Interviewer: What is the target, and where is its site?

Designer: It is a phage baseplate plug family protein from Pseudacidovorax, possibly a single domain of it. The site combines strands and loops from both ends of the chain. Every structure and outcome here is a prediction, with no binding measurements behind it.

Interviewer: The target sequence is: MIQTIPLLAIANQKLSVTLNGQDVDLAFRQLTTGLYADISLGGKAIAVGTACLDRVKLVRHKYLGLKGDLYFVDTQGKEDPQHTGLGARWTLVYDLEA

The starting nanobody, numbered sequentially along its chain, is: QVQLVESGGGLVQAGGSLRLSCAASERTFSIDVMGWFRQAPGKEREFVAAIILYIGITDYADSVKGRFTISRDNNKNTISLQMNSLKPEDTAVYYCAALTSRRSSGRVEGTWHWGQGTQVTVSS

Co-folded model of the target and the binder:
Amino acid sequence: MIQTIPLLAIANQKLSVTLNGQDVDLAFRQLTTGLYADISLGGKAIAVGTACLDRVKLVRHKYLGLKGDLYFVDTQGKEDPQHTGLGARWTLVYDLEA
Amino acid sequence: QVQLVESGGGLVQAGGSLRLSCAASERTFSIDVMGWFRQAPGKEREFVAAIILYIGITDYADSVKGRFTISRDNNKNTISLQMNSLKPEDTAVYYCAALTSRRSSGRVEGTWHWGQGTQVTVSS
């Protein structure tokens, strides 16, 4: 099962979403060196200051309790996400099989 | 409101093929994912296949991998399901589905929209 998570094209944002029955909080911050993510599951941090790279899993470790994972996809190439293209060029994907 | 219209169901012999199509009647909503679910009599509706419309990433149930192929028409909110090597256990009502997502005040809500279904019957 796959789905997308709509993001705004802004430098800093926070959102909550339910993914496969899991309550997930996401925060994204654009820095000069890249886009970074903080992820919480049920109020517990499971990724902090993680670099967002094209097609690279954000959580990566199943012992943190998240079923599936999240990753960005560049719809126009293989470049890492930037805030100006969030929600369009760079799509955030939840993939239960990841 | 998103309205989904399926077509292409019917009767086919085991080992045969069918192609289902689904068109969304409303494009002003942001449809992120489209896919197919099926329900056999007396069973729960089960996932078959899905595609993220604007990037083309696909997902399949294990029971149909290698036999079914989902595809999209980029400019029409239309998907197809090519079903090959059909088996009697593939007999079901096939529902087109679309996921729309809405973000409001820092919360994302996804809503699934369903078609009326099309019957697929695979005879032995």
């Amino acid at each position: 099962m796959i789905q997308t998570i709509p993001l705004l094209a802004i430098a800093n944002q926070k959102l909550s979403v339910t993914l496969n029955g899991q309550d997930v909080d996401l925060a994204f911050r654009q820095l000069t060196t890249g886009l970074y993510a903080d992820i919480s599951l049920g109020g517990k941090a499971i990724a902090v200051g993680t670099a967002c790279l094209d097609r690279v899993k954000l959580v990566r470790h199943k012992y943190l309790g998240l079923k599936g994972d999240l990753y960005f996809v560049d719809t126009q190439g293989k470049e890492d996400p930037q805030h100006t293209g969030l929600g369009a060029r760079w799509t955030l994907v939840y993939d239960l099989e990841a | 409101q998103v309205q989904l219209v399926e077509s292409g169901g019917g009767l086919v012999q085991a080992g045969g093929s069918l192609r289902l199509s689904c068109a969304a009647s409303e494009r002003t909503f942001s449809i992120d994912v489209m896919g197919w679910f099926r329900q056999a009599p007396g069973k729960e509706r089960e996932f078959v296949a899905a595609i993220i419309l604007y990037i083309g990433i696909t997902d399949y149930a294990d029971s149909v991998k290698g036999r079914f192929t989902i595809s999209r028409d980029n400019n029409k909110n239309t998907i197809s399901l090519q079903m090959n090597s059909l088996k009697p256990e593939d007999t079901a009502v096939y529902y087109c589905a679309a996921l729309t997502s809405r973000r409001s005040s820092g919360r994302v809500e996804g809503t699934w929209h369903w078609g009326q279904g099309t019957q697929v019957t695979v005879s032995s």

What does Ile57Leu/Arg103Tyr do, in the binder's CDR2 and CDR3?

Designer: It underperforms in silico. Neither it nor the starting design docks convincingly, so contacts cannot say why.

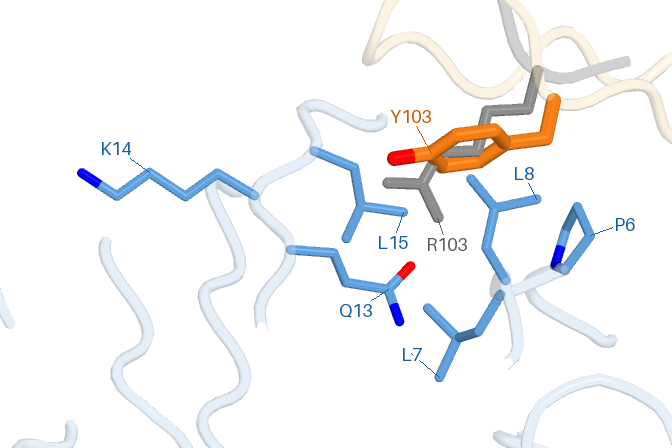
Arg103Tyr near target Pro6, Leu8 and Leu15, with the old side chain gray, the new one orange and target residues blue. Here and below, any dashes link polar atoms that lie close in one sampled model; some don't hold up in repeat predictions, and the text doesn't count them.

Interviewer: And Arg103Pro/Val108Trp, both in CDR3?

Designer: The predicted effect is negative. Proline restricts the backbone and tryptophan adds bulk, but no reliable binding mode emerges.

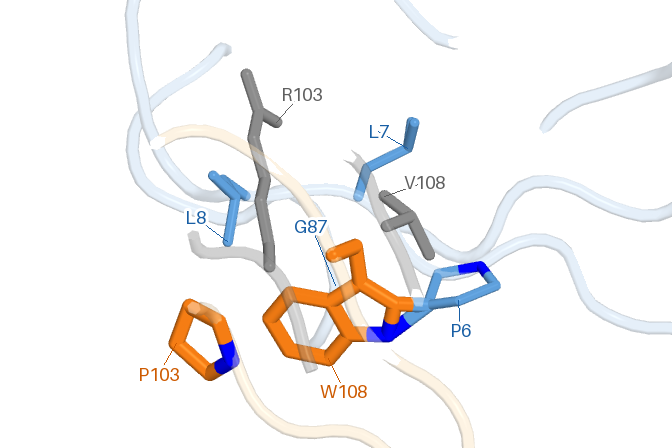
Arg103Pro/Val108Trp near target Pro6, Leu7 and Leu8, with the old binder superimposed on the new pose.

Interviewer: What about Asp32Leu/Asp59Gly?

Designer: That mutant ranks worse. It removes acidic side chains from CDR1 and CDR2, and its placement remains uncertain.

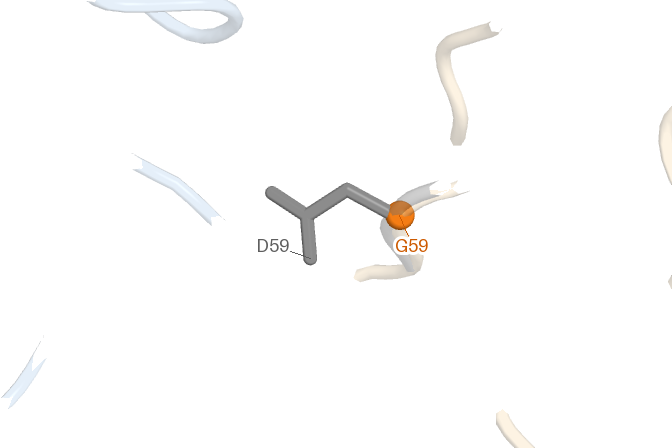
Asp59Gly, with the old binder superimposed on the new pose and no target residue close enough to draw.

Interviewer: Arg103Gln/Val108Leu?

Designer: It is predicted to be damaging, again without a dependable pose to interpret. The starting sequence remains the working design.

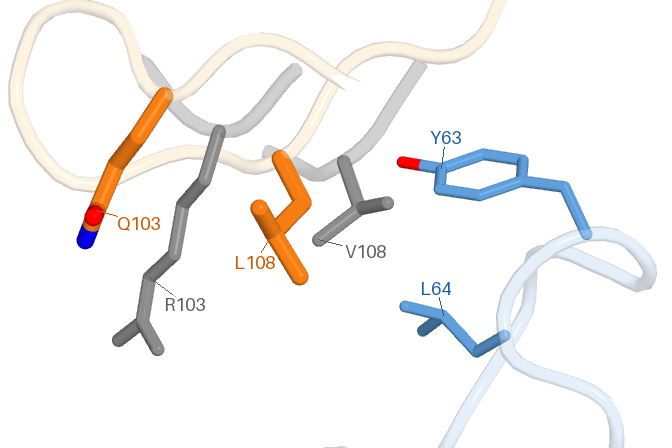
Arg103Gln/Val108Leu with target Tyr63 and Leu64, the old binder superimposed on the new pose.

Interviewer: How does Glu109Thr/Gly110Tyr fare in CDR3?

Designer: It outperforms by a wide margin in silico and becomes the working design. A defined interface appears, with binder Tyr110 resting against target Gln3, Thr4 and Val17 and hydrogen-bonding to the Thr4 backbone. Thr109 makes no lasting contact. I infer that the tyrosine supplies an anchor glycine cannot, though losing the glutamate may also help.

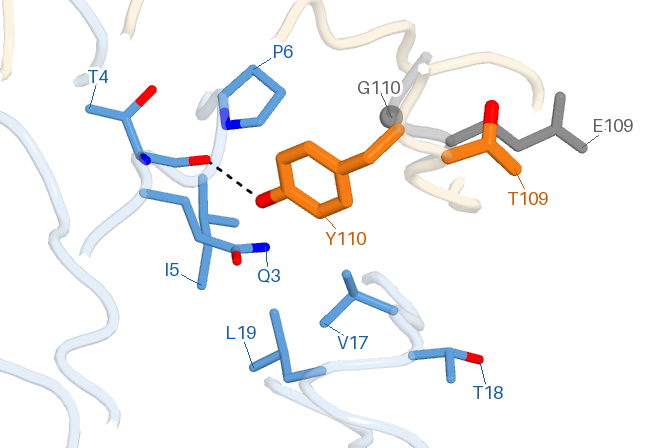
Glu109Thr/Gly110Tyr beside target Gln3, Thr4 and Val17.

Interviewer: What happens with Ile57Leu/Ser101Tyr?

Designer: It ranks better, and both substitutions carry forward. Binder residue 57 moves from target Val73 to Ile2 and Val93, while Tyr101 meets Pro6, as serine did. Target Gln3 gains binder Ile52 and loses Tyr110. Leucine may fit that hydrophobic patch better, and aromatic rings stack well on proline, but the contributions cannot be separated.

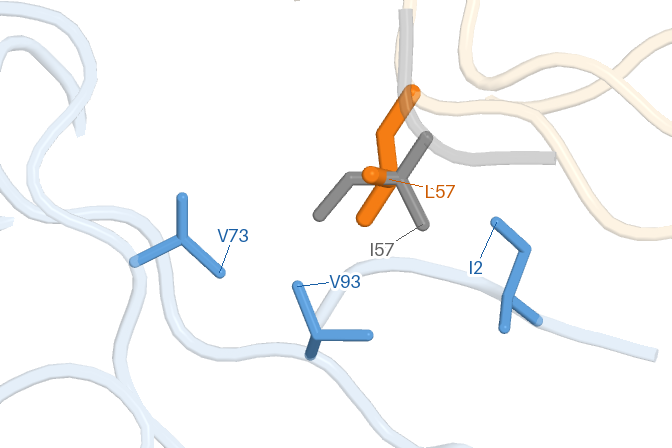
Ile57Leu among target Ile2, Val73 and Val93.

Interviewer: And Tyr101Ser/Arg103Tyr?

Designer: The predicted effect is negative. Ser101 still touches target Pro6. Binder Tyr103 keeps arginine's contacts with Leu8, Gln13 and Leu15 and adds Leu7, but lacks its hydrogen bond to the Pro6 backbone. Losing that bond or the ring at 101 may outweigh the added packing.

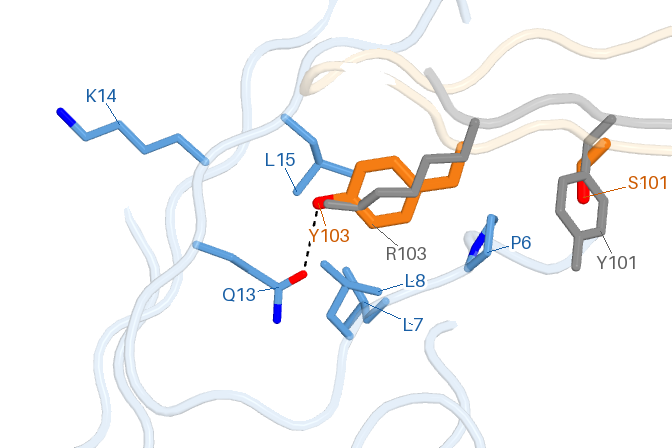
Tyr101Ser/Arg103Tyr near target Pro6, Leu7, Leu8 and Leu15.

Interviewer: Leu57Arg/Arg103Asn?

Designer: It ranks far worse, and the pose is no longer reliable. Arginine brings charge to where leucine met target Ile2 and Val93, and asparagine may be too short to span Pro6, Leu8 and Gln13. Either could be responsible.

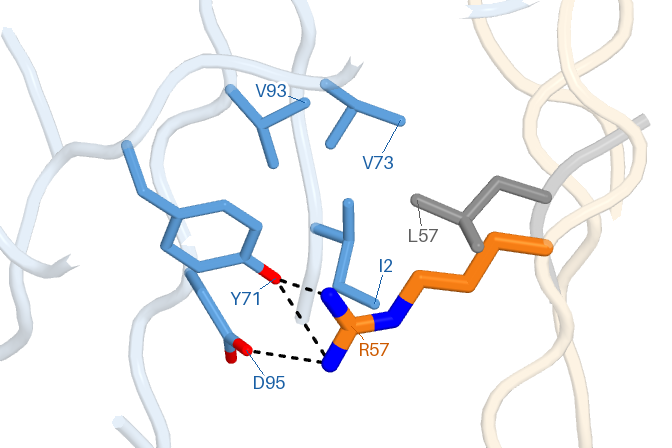
Leu57Arg near target Ile2, Val93 and Asp95.

Interviewer: What about Asp32Thr/Arg107Lys?

Designer: This mutant underperforms in silico. Binder Asp32 lies against target Thr4 and hydrogen-bonds to both its side chain and backbone, whereas threonine keeps only the side-chain bond. Residue 107 just grazes target Ser16 either way, so I suspect position 32.

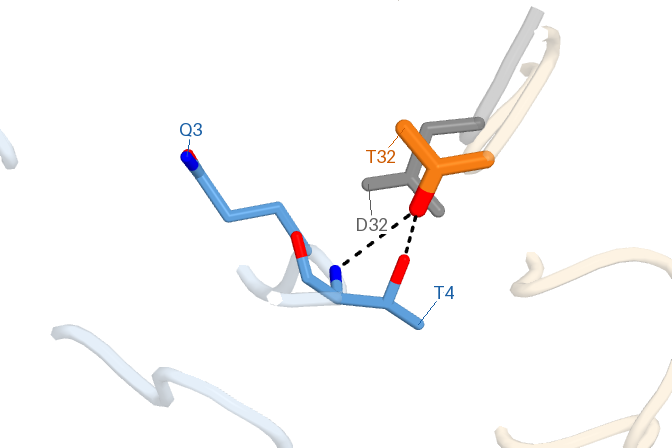
Asp32Thr beside target Gln3 and Thr4.

Interviewer: Tyr54Phe/Val108Thr?

Designer: It is predicted to be tolerated, with no gain. Phe54, in CDR2, loses tyrosine's faint contact with target Gly87, Ala88 and Thr91. Thr108 gives up Pro6 but adds a backbone bond to Thr18. Binder Arg107 gains a salt bridge to Asp23, while Arg103 leaves Leu8 and Gln13. These changes may cancel, and the working design stands.

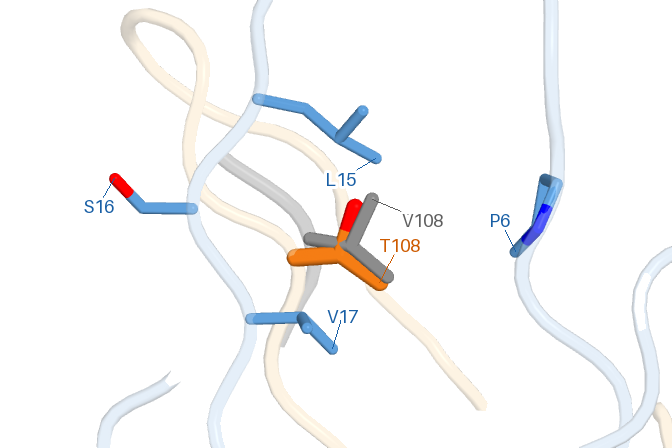
Val108Thr near target Pro6, Ser16 and Val17.

Interviewer: And Tyr54Val/Tyr101Trp?

Designer: It ranks about the same and is not kept. Val54 has no consistent target contact, and Trp101 still covers target Pro6. This suggests that Tyr54 contributes little and that another ring can serve at 101.

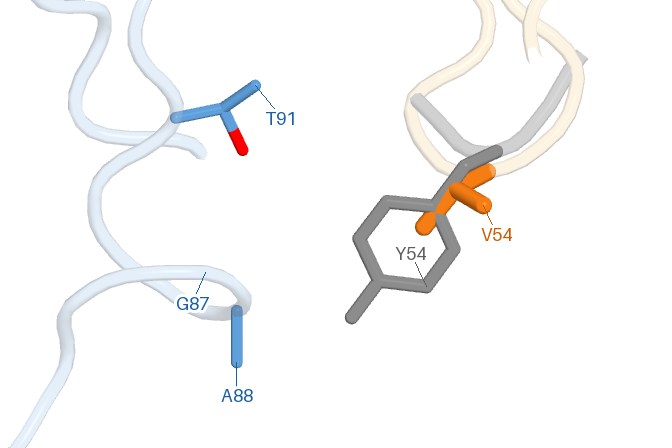
Tyr54Val near target Gly87, Ala88 and Thr91.

Interviewer: What does Tyr54Lys/Val108Ile do?

Designer: It is predicted to be advantageous and becomes the working design. Lys54 hydrogen-bonds to the backbone of target Gly87, which tyrosine only brushed. Ile108 keeps valine's packing with Pro6 and Val17 and its backbone bond to Ser16, and its extra carbon extends the contact to Leu15. Binder Arg107 settles against Ser16 and Tyr110 regains Gln3, although Arg103 loses Gln13. Both substitutions plausibly help.

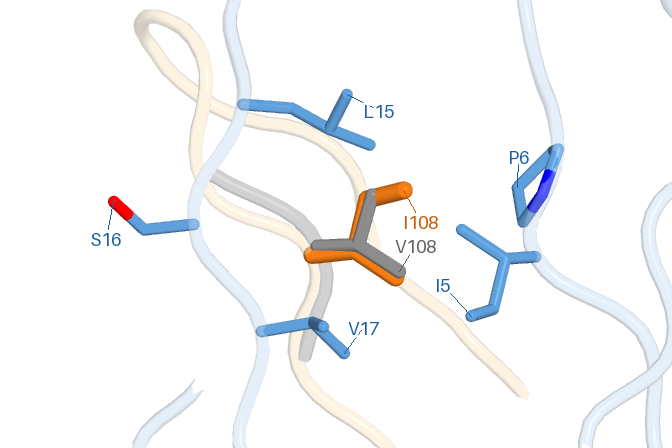
Val108Ile among target Pro6, Leu15 and Val17.

Interviewer: Asp32Tyr/Lys54Asn?

Designer: The predicted effect is strongly negative. Tyr32 lies against target Thr4 and Pro6 but forms none of aspartate's hydrogen bonds, and Asn54 bonds to Thr91 instead of Gly87. Binder Ile108 also loses Leu15, and Tyr110 loses Gln3. Added bulk seems a poor replacement for precise polar contacts.

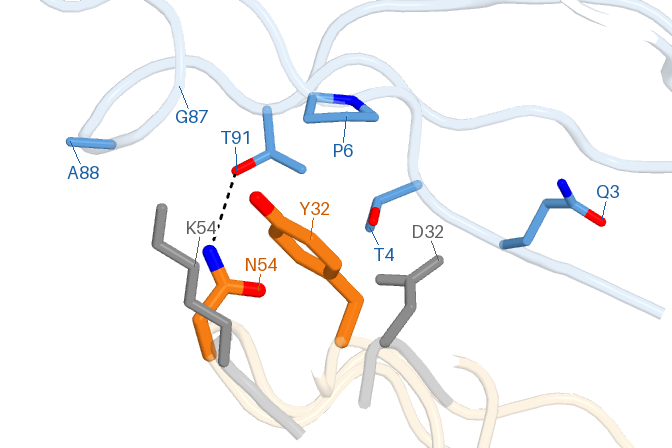
Asp32Tyr/Lys54Asn near target Thr4, Pro6, Gly87 and Thr91.

Interviewer: How about Leu99Glu/Ile108Val, in CDR3?

Designer: It ranks worse. Glu99 touches target Gln3 as leucine did, but may pay a price for bringing charge into the interface. Val108 no longer reaches Leu15, and binder Arg103 picking up Leu15 and Gln13 apparently does not compensate.

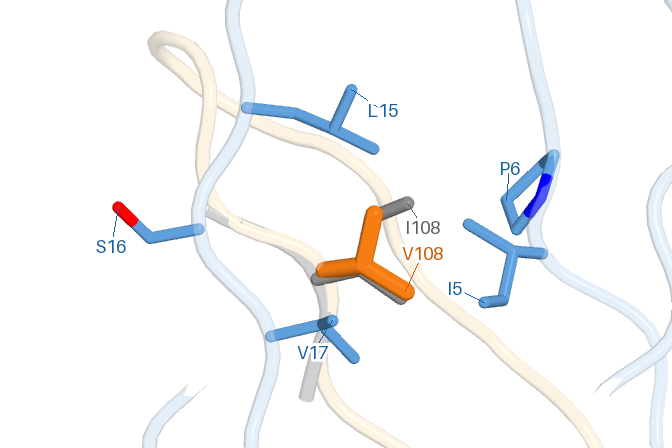
Ile108Val near target Pro6, Leu15 and Val17.

Interviewer: Tyr101Phe/Gly106Asp?

Designer: The predicted effect is neutral, so the working design stays. Phe101 still meets target Pro6, suggesting the hydroxyl is dispensable. Binder residue 106 bonds to target Ser16 backbone to backbone, which aspartate can do as well as glycine.

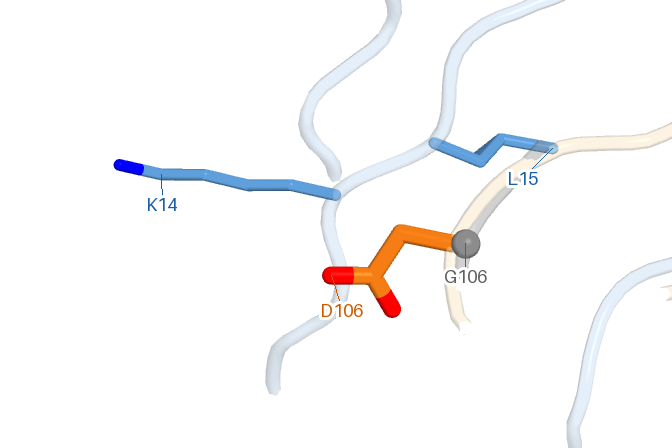
Gly106Asp beside target Lys14 and Leu15.

Interviewer: And Leu57Thr/Tyr101Leu?

Designer: It underperforms in silico. The two positions still touch target Ile2 and Pro6 respectively, while binder Arg107 slips off Ser16. The contacts explain little, though threonine offers less hydrophobic surface and leucine lacks a flat ring.

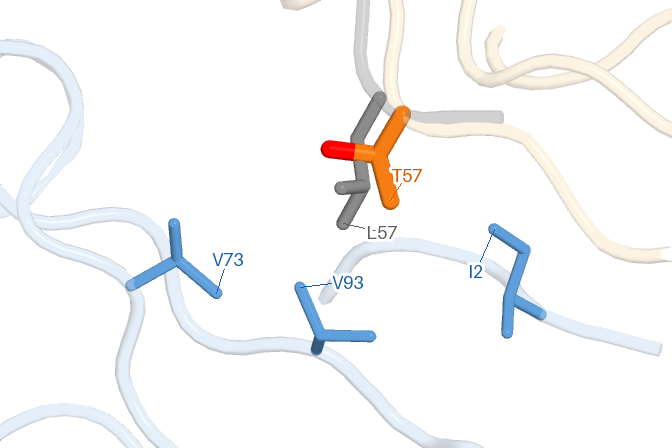
Leu57Thr near target Ile2, Val73 and Val93.

Interviewer: Asp32Glu/Arg107Lys?

Designer: That is predicted to be severely damaging. Glu32 keeps the charge and the bond to the side chain of target Thr4, but loses the backbone bond and packing. Lys107 only skims Ser16, and binder Ile108 and Tyr110 lose Leu15 and Gln3. Length probably matters at 32, though the lysine may share the cost.

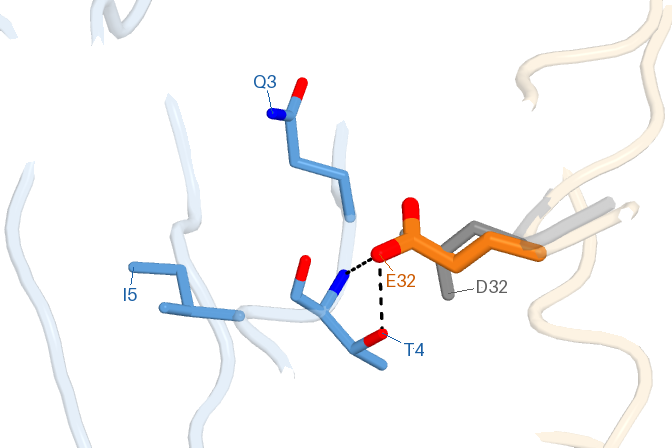
Asp32Glu beside target Gln3, Thr4 and Ile5.

Interviewer: What about Tyr101Glu/Ile108Phe?

Designer: It ranks much worse. Glu101 sets a charge against target Pro6. Phe108 keeps isoleucine's partners and adds a backbone bond to Thr18, but the loop's contacts shift: binder Arg103 loses Pro6 and Leu8, Gly106 loses Ser16, and Arg107 turns toward Val17, Thr18 and Asp23. The larger ring may displace CDR3, or the glutamate may unsettle it.

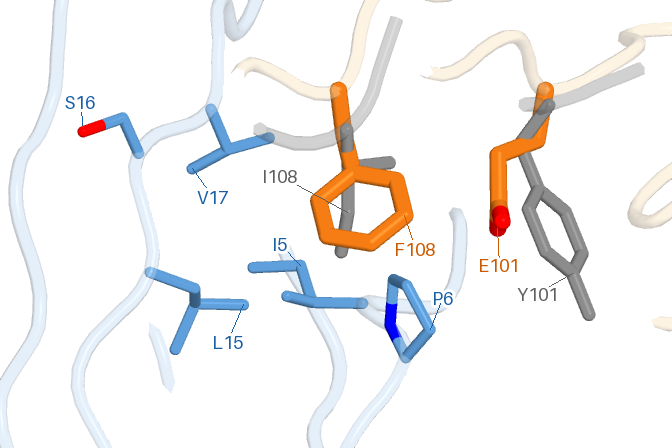
Tyr101Glu/Ile108Phe near target Pro6, Leu15, Ser16 and Val17.

Interviewer: And Tyr101Ser/Tyr110Gly?

Designer: It underperforms heavily in silico. Neither position keeps a stable contact, so the packing at target Pro6, Gln3 and Val17 goes, along with Tyr110's bond to the Thr4 backbone. Thr109 is still present, which supports the inference that the tyrosines matter.

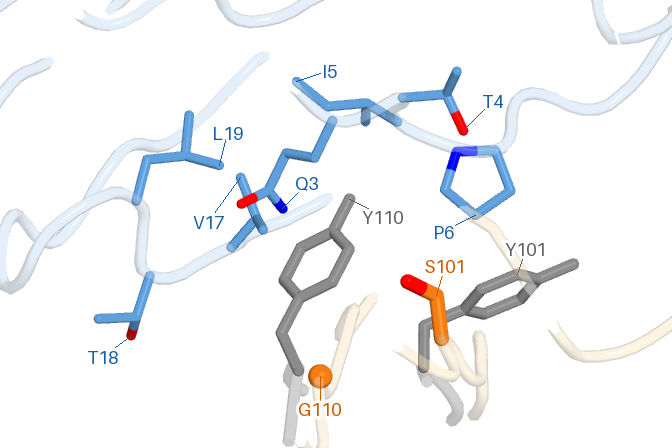
Tyr101Ser/Tyr110Gly near target Gln3, Thr4, Pro6 and Val17.

Interviewer: Which design is best overall?

Designer: The one carrying Tyr54Lys/Ile57Leu/Ser101Tyr/Val108Ile/Glu109Thr/Gly110Tyr. It ranks far better than the start and has a confidently predicted interface.

Its sequence is: QVQLVESGGGLVQAGGSLRLSCAASERTFSIDVMGWFRQAPGKEREFVAAIILKIGLTDYADSVKGRFTISRDNNKNTISLQMNSLKPEDTAVYYCAALTYRRSSGRITYTWHWGQGTQVTVSS

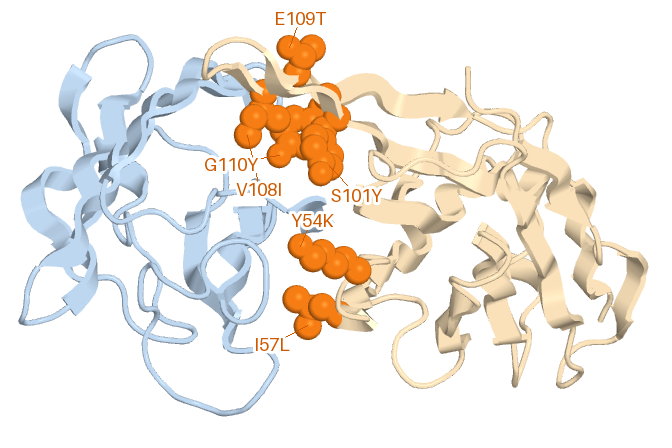
The final complex, with the target pale blue, the binder pale orange and side chains that differ from the start as orange spheres.

Interviewer: What does this target want from a binder?

Designer: The predictions favor a binder that grips the N-terminal stretch, Met1 to Leu8, together with Leu15 to Val17. In the binder, that means tyrosine at 110 to pack and hydrogen-bond around target Thr4, a short aspartate at 32 bonding to that same threonine, and an aromatic ring at 101 over Pro6. They also favor medium-sized hydrophobic residues at 57, against Ile2, and at 108, against Pro6, Leu15 and Val17. Arg103 and Lys54 offer long donors for the backbones of Pro6 and Gly87, while the CDR3 backbone pairs with Ser16.

Because the substitutions come in pairs, individual assignments remain inferences. Still, the predictions argue against replacing Asp32 or Arg103, stripping the rings from 101 and 110, putting charge at 57, 99 or 101, or crowding position 108 with an aromatic side chain.